# Nanobody variants against a LysR-type helix-turn-helix domain

An arginine sits midway along the helical stretch at one side of this site, a turn from an aspartate in one direction and a turn from a second arginine in the other. It belongs to the target, an HTH lysR-type domain-containing protein from Alphaproteobacteria.

Target sequence: MQIRHLSFFVTLAQEKHFGRAARACGVSQPTLSSAIQKLEKDLDAQLIERGQSFRGLTTDGIKVLAWGKRILDNYDLLRADLRVTCSDRKVRQRSGIQSGPLSQDHVKSPEL

Starting nanobody (VHH): EVQLVESGGGLVQAGGSLRLSCVASGIRRYLSFMAWYRQPPGNERDWVATIQDDKINYADSVKGRFTVSRDNAKNTLYLQMNSLEPEDTATYYCWDIIRHIWGQGTLVTVSS

Predicted structure:
């Protein structure tokens, strides 16, 4: 199961229209449809009502929407936590253009 | 609980620039799944731009003129609007896709 496919499903459920959802996701409608089918296969569940246009969510689709939002929210929190830590390391790990002895006075503490 | 507050709207002449801000209160976040919408006077809300993970997509009408960015340290999503046209006059909203939360909106008026 991919985070990308889950985000596409959540977007589809909010837009309630394949064309609008595909544009919002930055993909073609066939790509969006394939991602939803792959998600359904990975979860062994039908998530959307079958049809050429969006007809709503199945019972399993409603469950996956609720859980999918929780998963994506925690993914966003994880990204936020690692982003702060990564930025602190990048600032400390970058020696800059200076390579003289004065640049060594800028003490870097390992984060571990 | 998450709240979204837009700011930076105002009156600007055609050809001008504005930067809108959307501040997310509450838990610190990466703002991975956010969108900008706008509602012209007397019309329905219209999609402007979406950020999904690190991928940003724009409506054709704003592509090349508008830029989305974020500052995770400030829990803020930005919409930089350049080369503004009278047709850009609208109330601008940010949207948290995962939580289905809208901000209160900020009015942008572009005069001839």
């Amino acid at each position: 199961m991919q985070i990308r496919h889950l985000s596409f499903f959540v977007t589809l459920a909010q837009e309630k229209h394949f064309g609008r959802a595909a544009r919002a996701c930055g993909v073609s409608q066939p790509t969006l449809s394939s991602a939803i089918q792959k998600l359904e296969k990975d979860l062994d569940a039908q998530l959307i009502e079958r049809g050429q246009s969006f007809r709503g969510l199945t019972t399993d689709g409603i469950k996956v929407l609720a859980w999918g939002k929780r998963i994506l929210d925690n993914y966003d929190l994880l990204r936020a936590d690692l982003r702060v830590t990564c930025s602190d390391r990048k600032v400390r790990q970058r020696s800059g253009i200076q390579s003289g002895p004065l640049s060594q006075d800028h003490v870097k503490s390992p984060e571990l | 609980e998450v709240q979204l507050v837009e700011s930076g709207g105002g009156l600007v002449q055609a050809g001008g620039s504005l930067r809108l801000s959307c501040v997310a209160s509450g838990i610190r976040r990466y703002l991975s799944f956010m969108a900008w919408y706008r509602q012209p006077p007397g019309n329905e809300r219209d999609w402007v731009a979406t950020i999904q993970d690190d991928k940003i997509n724009y409506a054709d009408s704003v592509k090349g003129r508008f830029t989305v960015s974020r500052d995770n340290a400030k829990n803020t999503l930005y919409l930089q609007m350049n080369s503004l046209e009278p047709e850009d006059t609208a109330t601008y909203y940010c949207w948290d896709i995962i939580r289905h939360i809208w901000g209160q909106g900020t009015l942008v008026t572009v005069s001839s």

Numbering runs sequentially along each chain, not by an antibody scheme. All structures and outcomes here were computed, with each model judged at its interface, and none was measured. Each variant was made from and compared with the reference, the best design up to that point.

## 1. Y30R and R99M

Y30R in CDR1 and R99M in CDR3 gave a far poorer predicted binder. The binder's Tyr30 had lain against the target's Asp76, Arg79, Ala80 and Arg83, hydrogen-bonding to Arg79, while its Arg99 had formed a salt bridge with Asp73. The variant could not be placed reliably. Added positive charge beside the target's arginines and the loss of an ion pair were both plausible causes.

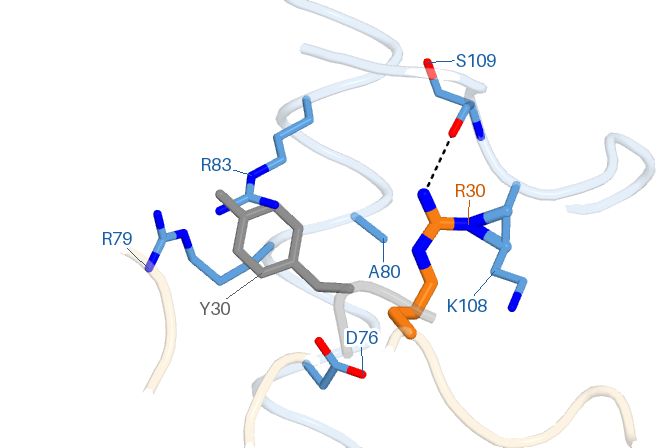
Y30R near the target's Asp76, Arg79, Ala80 and Arg83, with the old side chain gray, the new one orange and target residues blue. Only one of the repeated predictions is pictured each time, with dashes for its possible hydrogen bonds; the text counts only contacts that most of the models share.

## 2. Y30R and L31I

The CDR1 pair Y30R and L31I was strongly disfavored by the calculation. Again no dependable pose emerged. The binder's Leu31 had only grazed the target's Asp76, so suspicion fell on the change shared with variant 1, which replaced a well-packed ring with a cation.

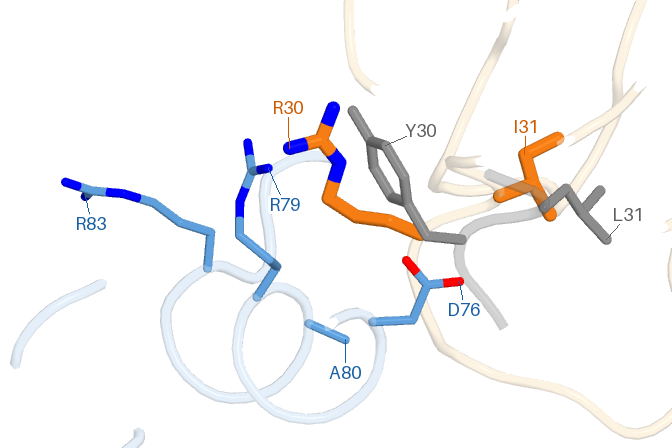
Y30R and L31I beside the target's Asp76, Arg79, Ala80 and Arg83.

## 3. Q52N and K55Q

With Q52N and K55Q in CDR2, the nanobody was predicted to bind more tightly. Shortening the amide at 52 moved its hydrogen bond from the target's Thr11 to Ser7. Lys55 had only brushed the target's Gly26, whereas the neutral Gln55 hydrogen-bonded to Arg4, a partner that a lysine would tend to repel. The binder's Ile98 also gained packing on Val10. Either change could have driven the gain, and both entered the reference.

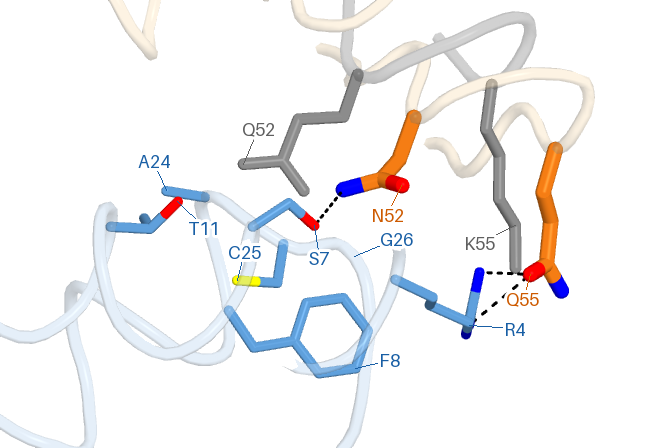
Q52N and K55Q with the target's Arg4, Ser7, Thr11 and Gly26.

## 4. N52M and D53Q

N52M and D53Q, also in CDR2, produced a better predicted binder. Met52 traded the hydrogen bond to the target's Ser7 for packing on Ser7, Phe8 and Cys25, a largely nonpolar patch suited to a flexible, hydrophobic side chain. Gln53 gave up the aspartate's salt bridge with the target's Arg79, but kept its packing and hydrogen bond with Tyr75 and reached Ile3. The added packing apparently outweighed the lost polar contacts, and this variant became the reference.

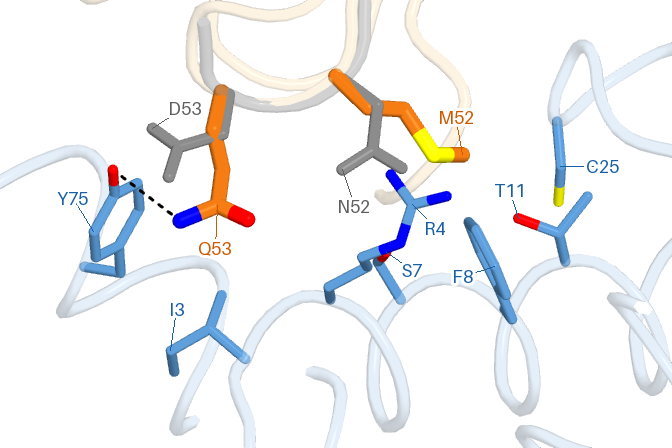
N52M and D53Q among the target's Ile3, Ser7, Phe8, Cys25 and Tyr75.

## 5. R28K and Y30N

Combining R28K with Y30N in CDR1 made predicted binding much weaker. Arg28 had scarcely met the target's Leu77, and in a shifted pose Lys28 lay against Leu112. Asn30 still touched the target's Arg79 and Ala80 and made a backbone hydrogen bond to Asp76, but lacked the tyrosine's hydrogen bond to Arg79. A small amide was probably a poor substitute for the ring's broad surface.

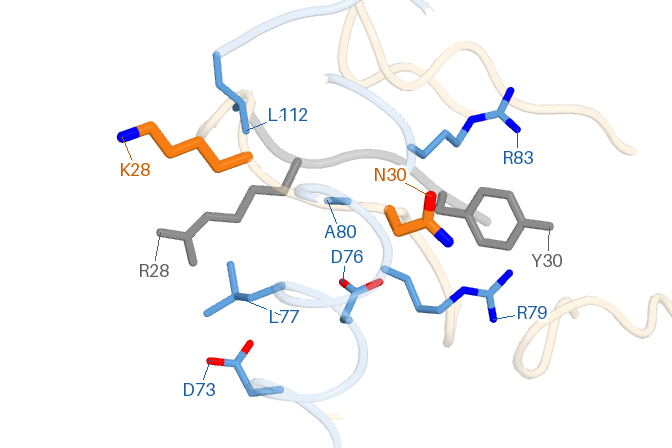
R28K and Y30N with the target's Asp76, Leu77, Arg79, Ala80 and Leu112.

## 6. I97Y and I98L

The CDR3 changes I97Y and I98L were disfavored by the calculation. Both isoleucines had hydrogen-bonded through their backbones to the target's Gln14, and both bonds disappeared as the pose moved. Tyr97 spread from the target's Thr11 onto Val10 and Gln14, while Leu98 kept Leu72 but exchanged Val10 for Asp73. The β-branched isoleucines may have held the loop in the shape that Gln14 required.

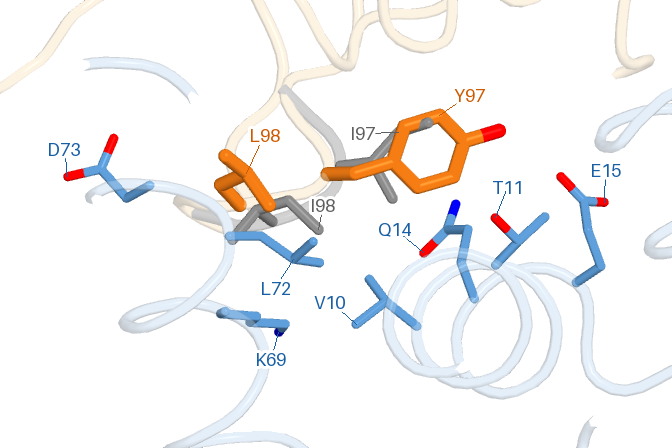
I97Y and I98L near the target's Val10, Thr11, Gln14, Leu72 and Asp73, with the old binder laid onto the new pose.

## 7. Y30W and L31Y

Y30W and L31Y in CDR1 left predicted binding about the same. Trp30 lost the tyrosine's hydrogen bond to the target's Arg79 but covered Arg79, Ala80 and Arg83, and Tyr31 added a backbone hydrogen bond to Asp76. Aromatic rings stack well against arginine, so ring surface may have mattered more than the hydroxyl, although Tyr31 could have offset a loss. The reference was retained.

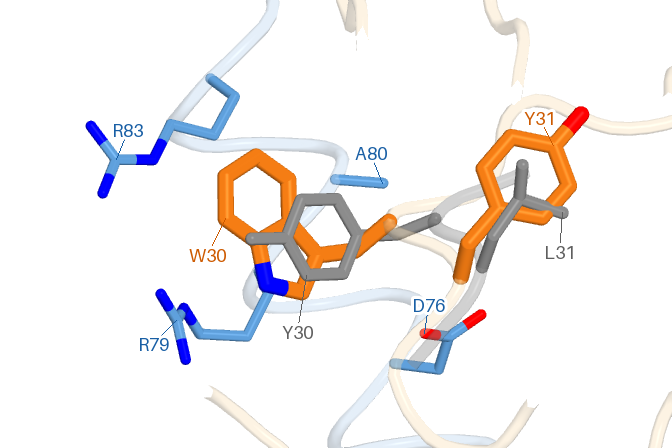
Y30W and L31Y against the target's Asp76, Arg79, Ala80 and Arg83.

## 8. R28G and D54F

A variant carrying R28G in CDR1 and D54F in CDR2 was a much poorer predicted binder. Position 28 stayed at the fringe, with Gly28 just grazing the target's Ala80. Phe54 packed on the target's Arg79 but could not reproduce the salt bridge made by Asp54, which seemed the likelier source of the loss.

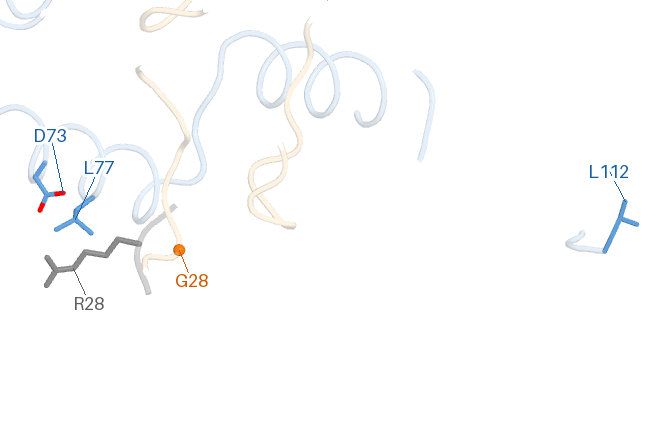
R28G with the target's Asp73, Leu77 and Leu112.

## 9. M52L and D54G

For M52L and D54G in CDR2, the calculation predicted far weaker binding. Leu52 kept the target's Phe8 and Cys25 but no longer reached Ser7. Gly54 made no lasting contact, and the pose shifted. As in variant 8, the target's Arg79 had lost its acidic partner, so the leucine's own effect remained unclear.

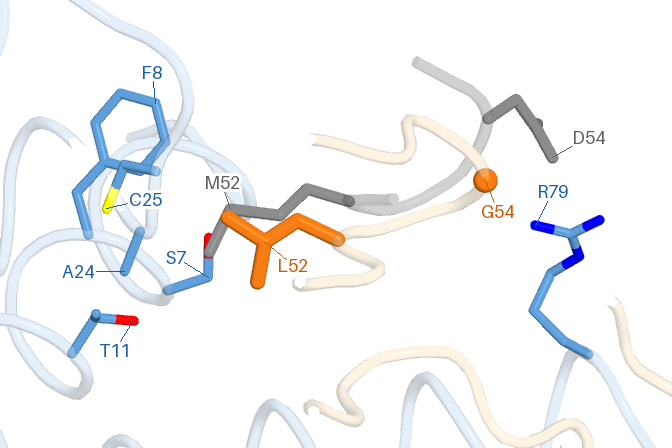
M52L and D54G with the target's Ser7, Phe8, Cys25 and Arg79.

## 10. T50K and Q53S

Introducing T50K and Q53S into CDR2 yielded a far poorer predicted binder. Thr50 had fitted against the target's Ala24 and Cys25, hydrogen-bonding to the Ala24 backbone, and Gln53 had bridged Ile3 and Tyr75. No trustworthy pose was found. A long, charged lysine may have crowded the threonine's site, and serine may have been too short to reach Tyr75.

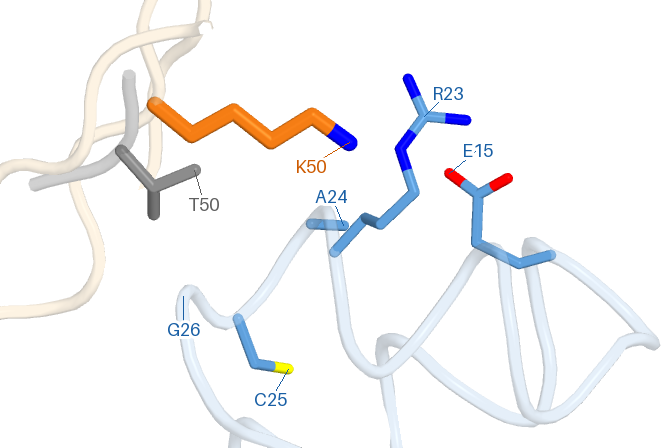
T50K near the target's Arg23, Ala24, Cys25 and Gly26.

## 11. Y30L and R99K

Y30L in CDR1, together with R99K in CDR3, was heavily disfavored by the calculation. Leu30 packed on the target's Arg79, Ala80 and Arg83, but offered neither a ring nor a hydrogen bond. In the reference, Arg99 had paired with both Asp73 and Asp76 of the target, whereas Lys99 held only Asp73. Preserving hydrophobicity at one position and charge at the other seemed insufficient.

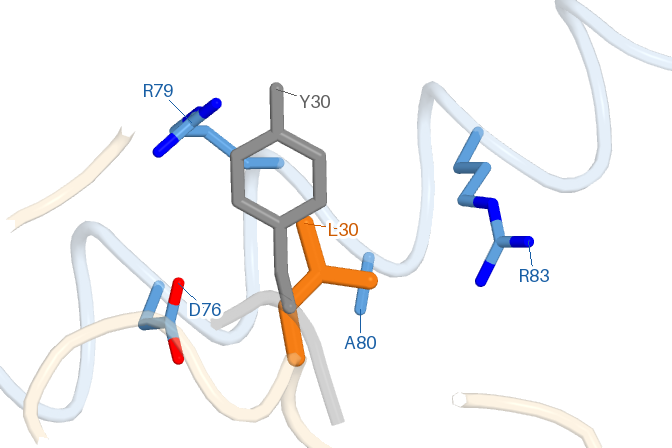
Y30L beside the target's Asp76, Arg79, Ala80 and Arg83.

## 12. S32Y and Q55H

The nanobody with S32Y in CDR1 and Q55H in CDR2 was predicted to bind much more weakly. Ser32 had nestled against the target's Tyr75 and hydrogen-bonded to Asp76 through both side chain and backbone. Tyr32 kept the backbone bond and spread over Arg79 and Ala80, while the pose shifted and the binder's Tyr30 lost its hold on Arg79. The new ring probably displaced the existing one. Gln55 had by then only skimmed the target's Arg4, and His55 found no stable partner.

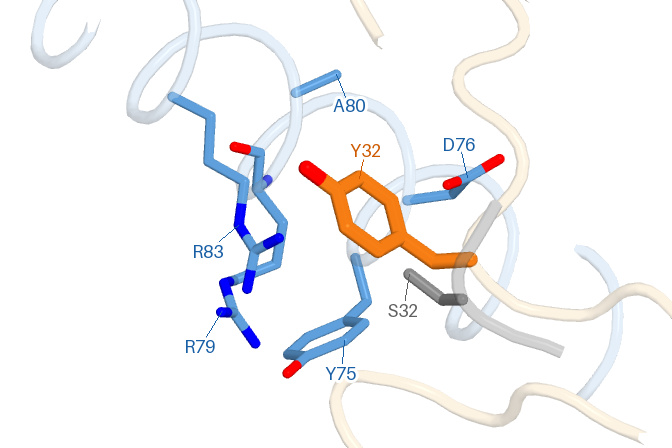
S32Y with the target's Tyr75, Asp76, Arg79 and Ala80.

## 13. Q53D and Q55S

The calculation showed no real preference when Q53D and Q55S were made in CDR2. Asp53 recovered the salt bridge with the target's Arg79 and kept Tyr75, but lost Ile3, apparently an even trade. Ser55 remained at the edge of the target's Arg4. The result suggested that methionine had supplied much of the gain in variant 4, though no variant isolated it. The reference stayed as it was.

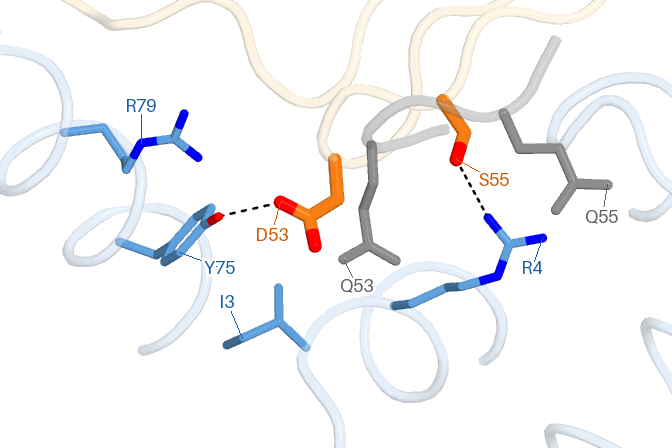
Q53D and Q55S near the target's Ile3, Arg4, Tyr75 and Arg79.

## 14. Y30Q and F33P

Y30Q and F33P in CDR1 resulted in a much poorer predicted binder. Besides removing the ring at 30, they removed Phe33, which had spanned the target's Ile3, Ser7, Leu72 and Tyr75. The modelling did not settle on a credible pose. Lost aromatic packing could explain this, as could proline's restriction of the backbone.

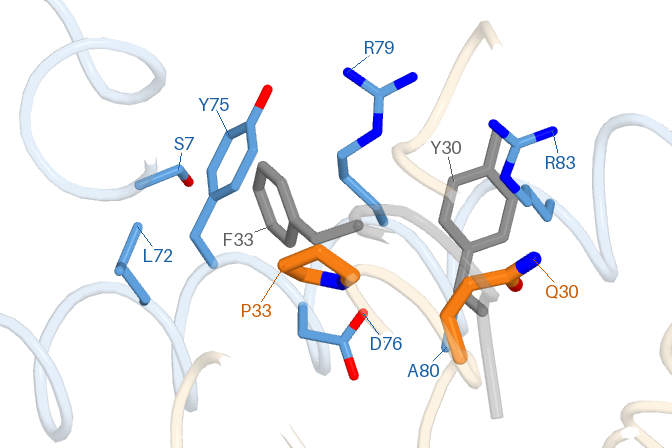
Y30Q and F33P with the target's Ser7, Leu72, Tyr75, Asp76 and Arg79.

## 15. R29P and D54T

Predicted binding became far weaker with R29P in CDR1 and D54T in CDR2. Position 29 merely swapped a glancing touch on the target's Ala80 for one on Arg83. Thr54 had no persistent contact in place of the salt bridge to the target's Arg79. Aromatic, minimal and polar replacements for Asp54 had now all accompanied large losses, pointing to a need for the charge itself.

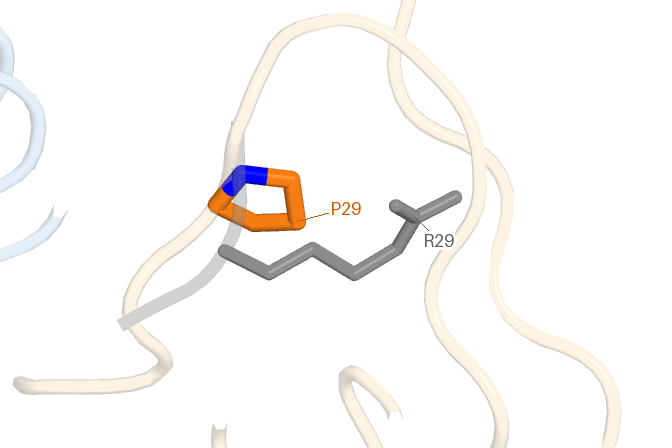
R29P, with no target residue close enough to be drawn.

## 16. F33I and W95L

The pairing of F33I in CDR1 with W95L in CDR3 was sharply disfavored by the calculation. Ile33 retained only the target's Ser7, losing Ile3, Leu72 and Tyr75. Trp95 had rested on the target's Glu15 and Ala24, whereas Leu95 met Gln14 in a shifted pose. The smaller aliphatic side chains probably could not fill the space occupied by the rings.

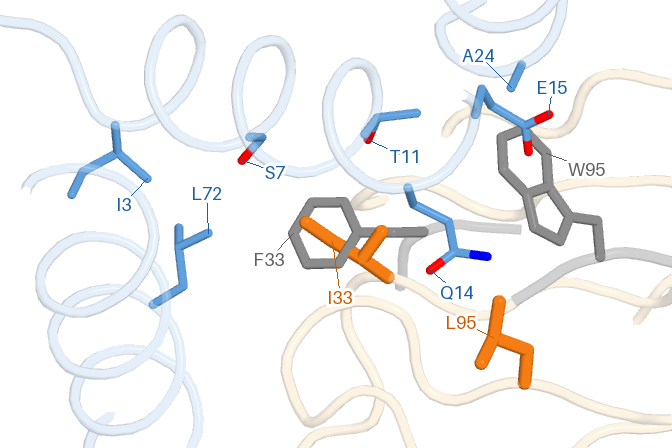
F33I and W95L among the target's Ile3, Ser7, Gln14, Glu15, Ala24 and Leu72.

## 17. R28S and R29G

R28S and R29G in CDR1 gave a better predicted binder. Like the arginines before them, Ser28 and Gly29 only brushed the target around Leu77 and Ala80, so direct contacts explained little. The binder's Ser32 gained packing on the target's Asp76, while Met52 lost Ser7. Removing positive charge near the target's arginines, or letting the loop settle, may have helped. Both changes were carried into the reference.

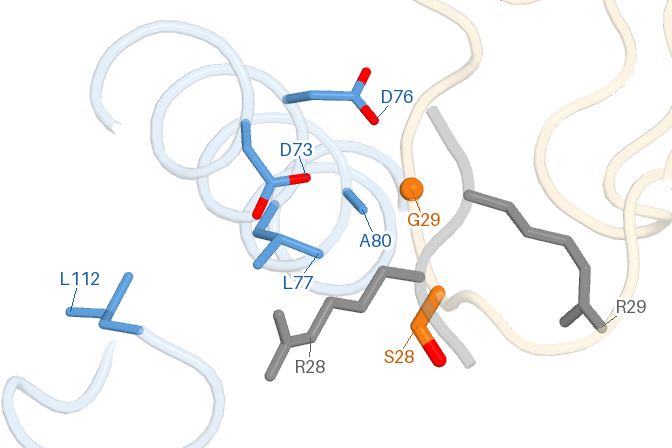
R28S and R29G near the target's Asp76, Leu77 and Ala80.

## 18. Y30E and Q55N

With Y30E in CDR1 and Q55N in CDR2, the design was predicted to bind far more weakly. Glu30 formed a salt bridge with the target's Arg83 but lost the hydrogen bond to Arg79, and the binder's Leu31 and Ser32 lost their backbone bonds to Asp76. Neither amide at 55 engaged the target consistently. Complementary charge therefore appeared unable to replace the ring at 30.

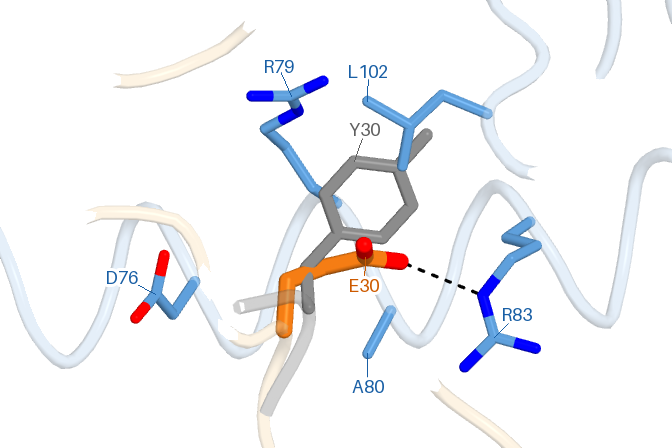
Y30E beside the target's Asp76, Arg79, Ala80 and Arg83.

## 19. Y30S and Q53D

Y30S in CDR1 and Q53D in CDR2 made a far poorer predicted binder. Ser30 added hydrogen bonds to the target's Asp76 but lost Arg83 and the bond to Arg79. Asp53 again exchanged packing on the target's Ile3 for a salt bridge with Arg79. Because Q53D had been tolerated in variant 13, the missing aromatic surface was the likelier cause.

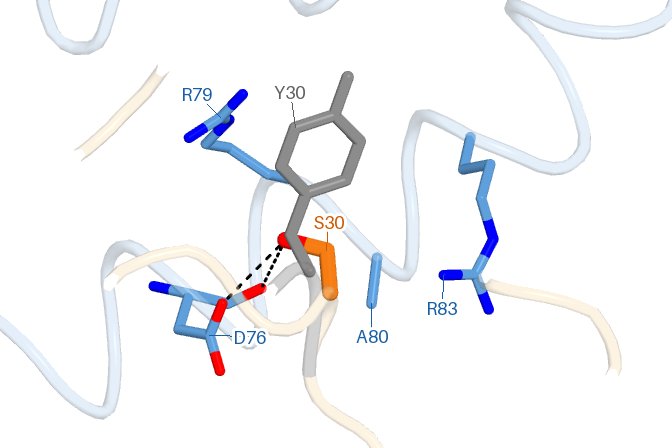
Y30S with the target's Asp76, Arg79, Ala80 and Arg83.

## What the predictions favor

The best design was variant 17, which differed from the start by R28S, R29G, Q52M, D53Q and K55Q. It was a far better predicted binder than the starting nanobody, and its interface was modelled with confidence.

Final sequence: EVQLVESGGGLVQAGGSLRLSCVASGISGYLSFMAWYRQPPGNERDWVATIMQDQINYADSVKGRFTVSRDNAKNTLYLQMNSLEPEDTATYYCWDIIRHIWGQGTLVTVSS

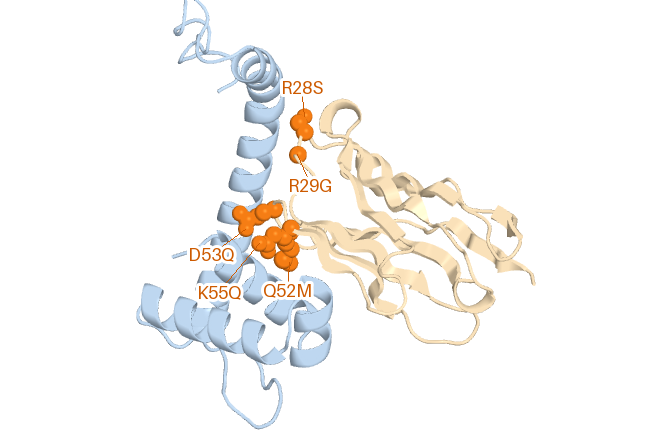
The final complex, with the target pale blue, the binder pale orange and side chains that differ from the start shown as orange spheres.

Because changes came in pairs, preferences at single positions were inferred. Along the target's helix from Asp73 to Arg83, the predictions favored an aromatic ring at binder position 30, a small hydrogen-bonding serine at 32, an aspartate at 54 for Arg79, and an arginine at 99 for Asp73 and Asp76. Small, uncharged residues at 28 and 29 did well together.

Elsewhere, they favored the binder's Phe33 against the target's Leu72 and Tyr75, Met52 against Phe8 and Cys25, and glutamine or aspartate at 53 beside Tyr75. They also supported keeping the compact Thr50 by the target's Ala24, Trp95 on Glu15, and the isoleucines at 97 and 98, whose backbones bonded to Gln14.

The changes to avoid, on these predictions, were nonaromatic residues at 30, loss of the acid at 54, bulk at 32 or 50, and smaller replacements for the rings at 33 and 95.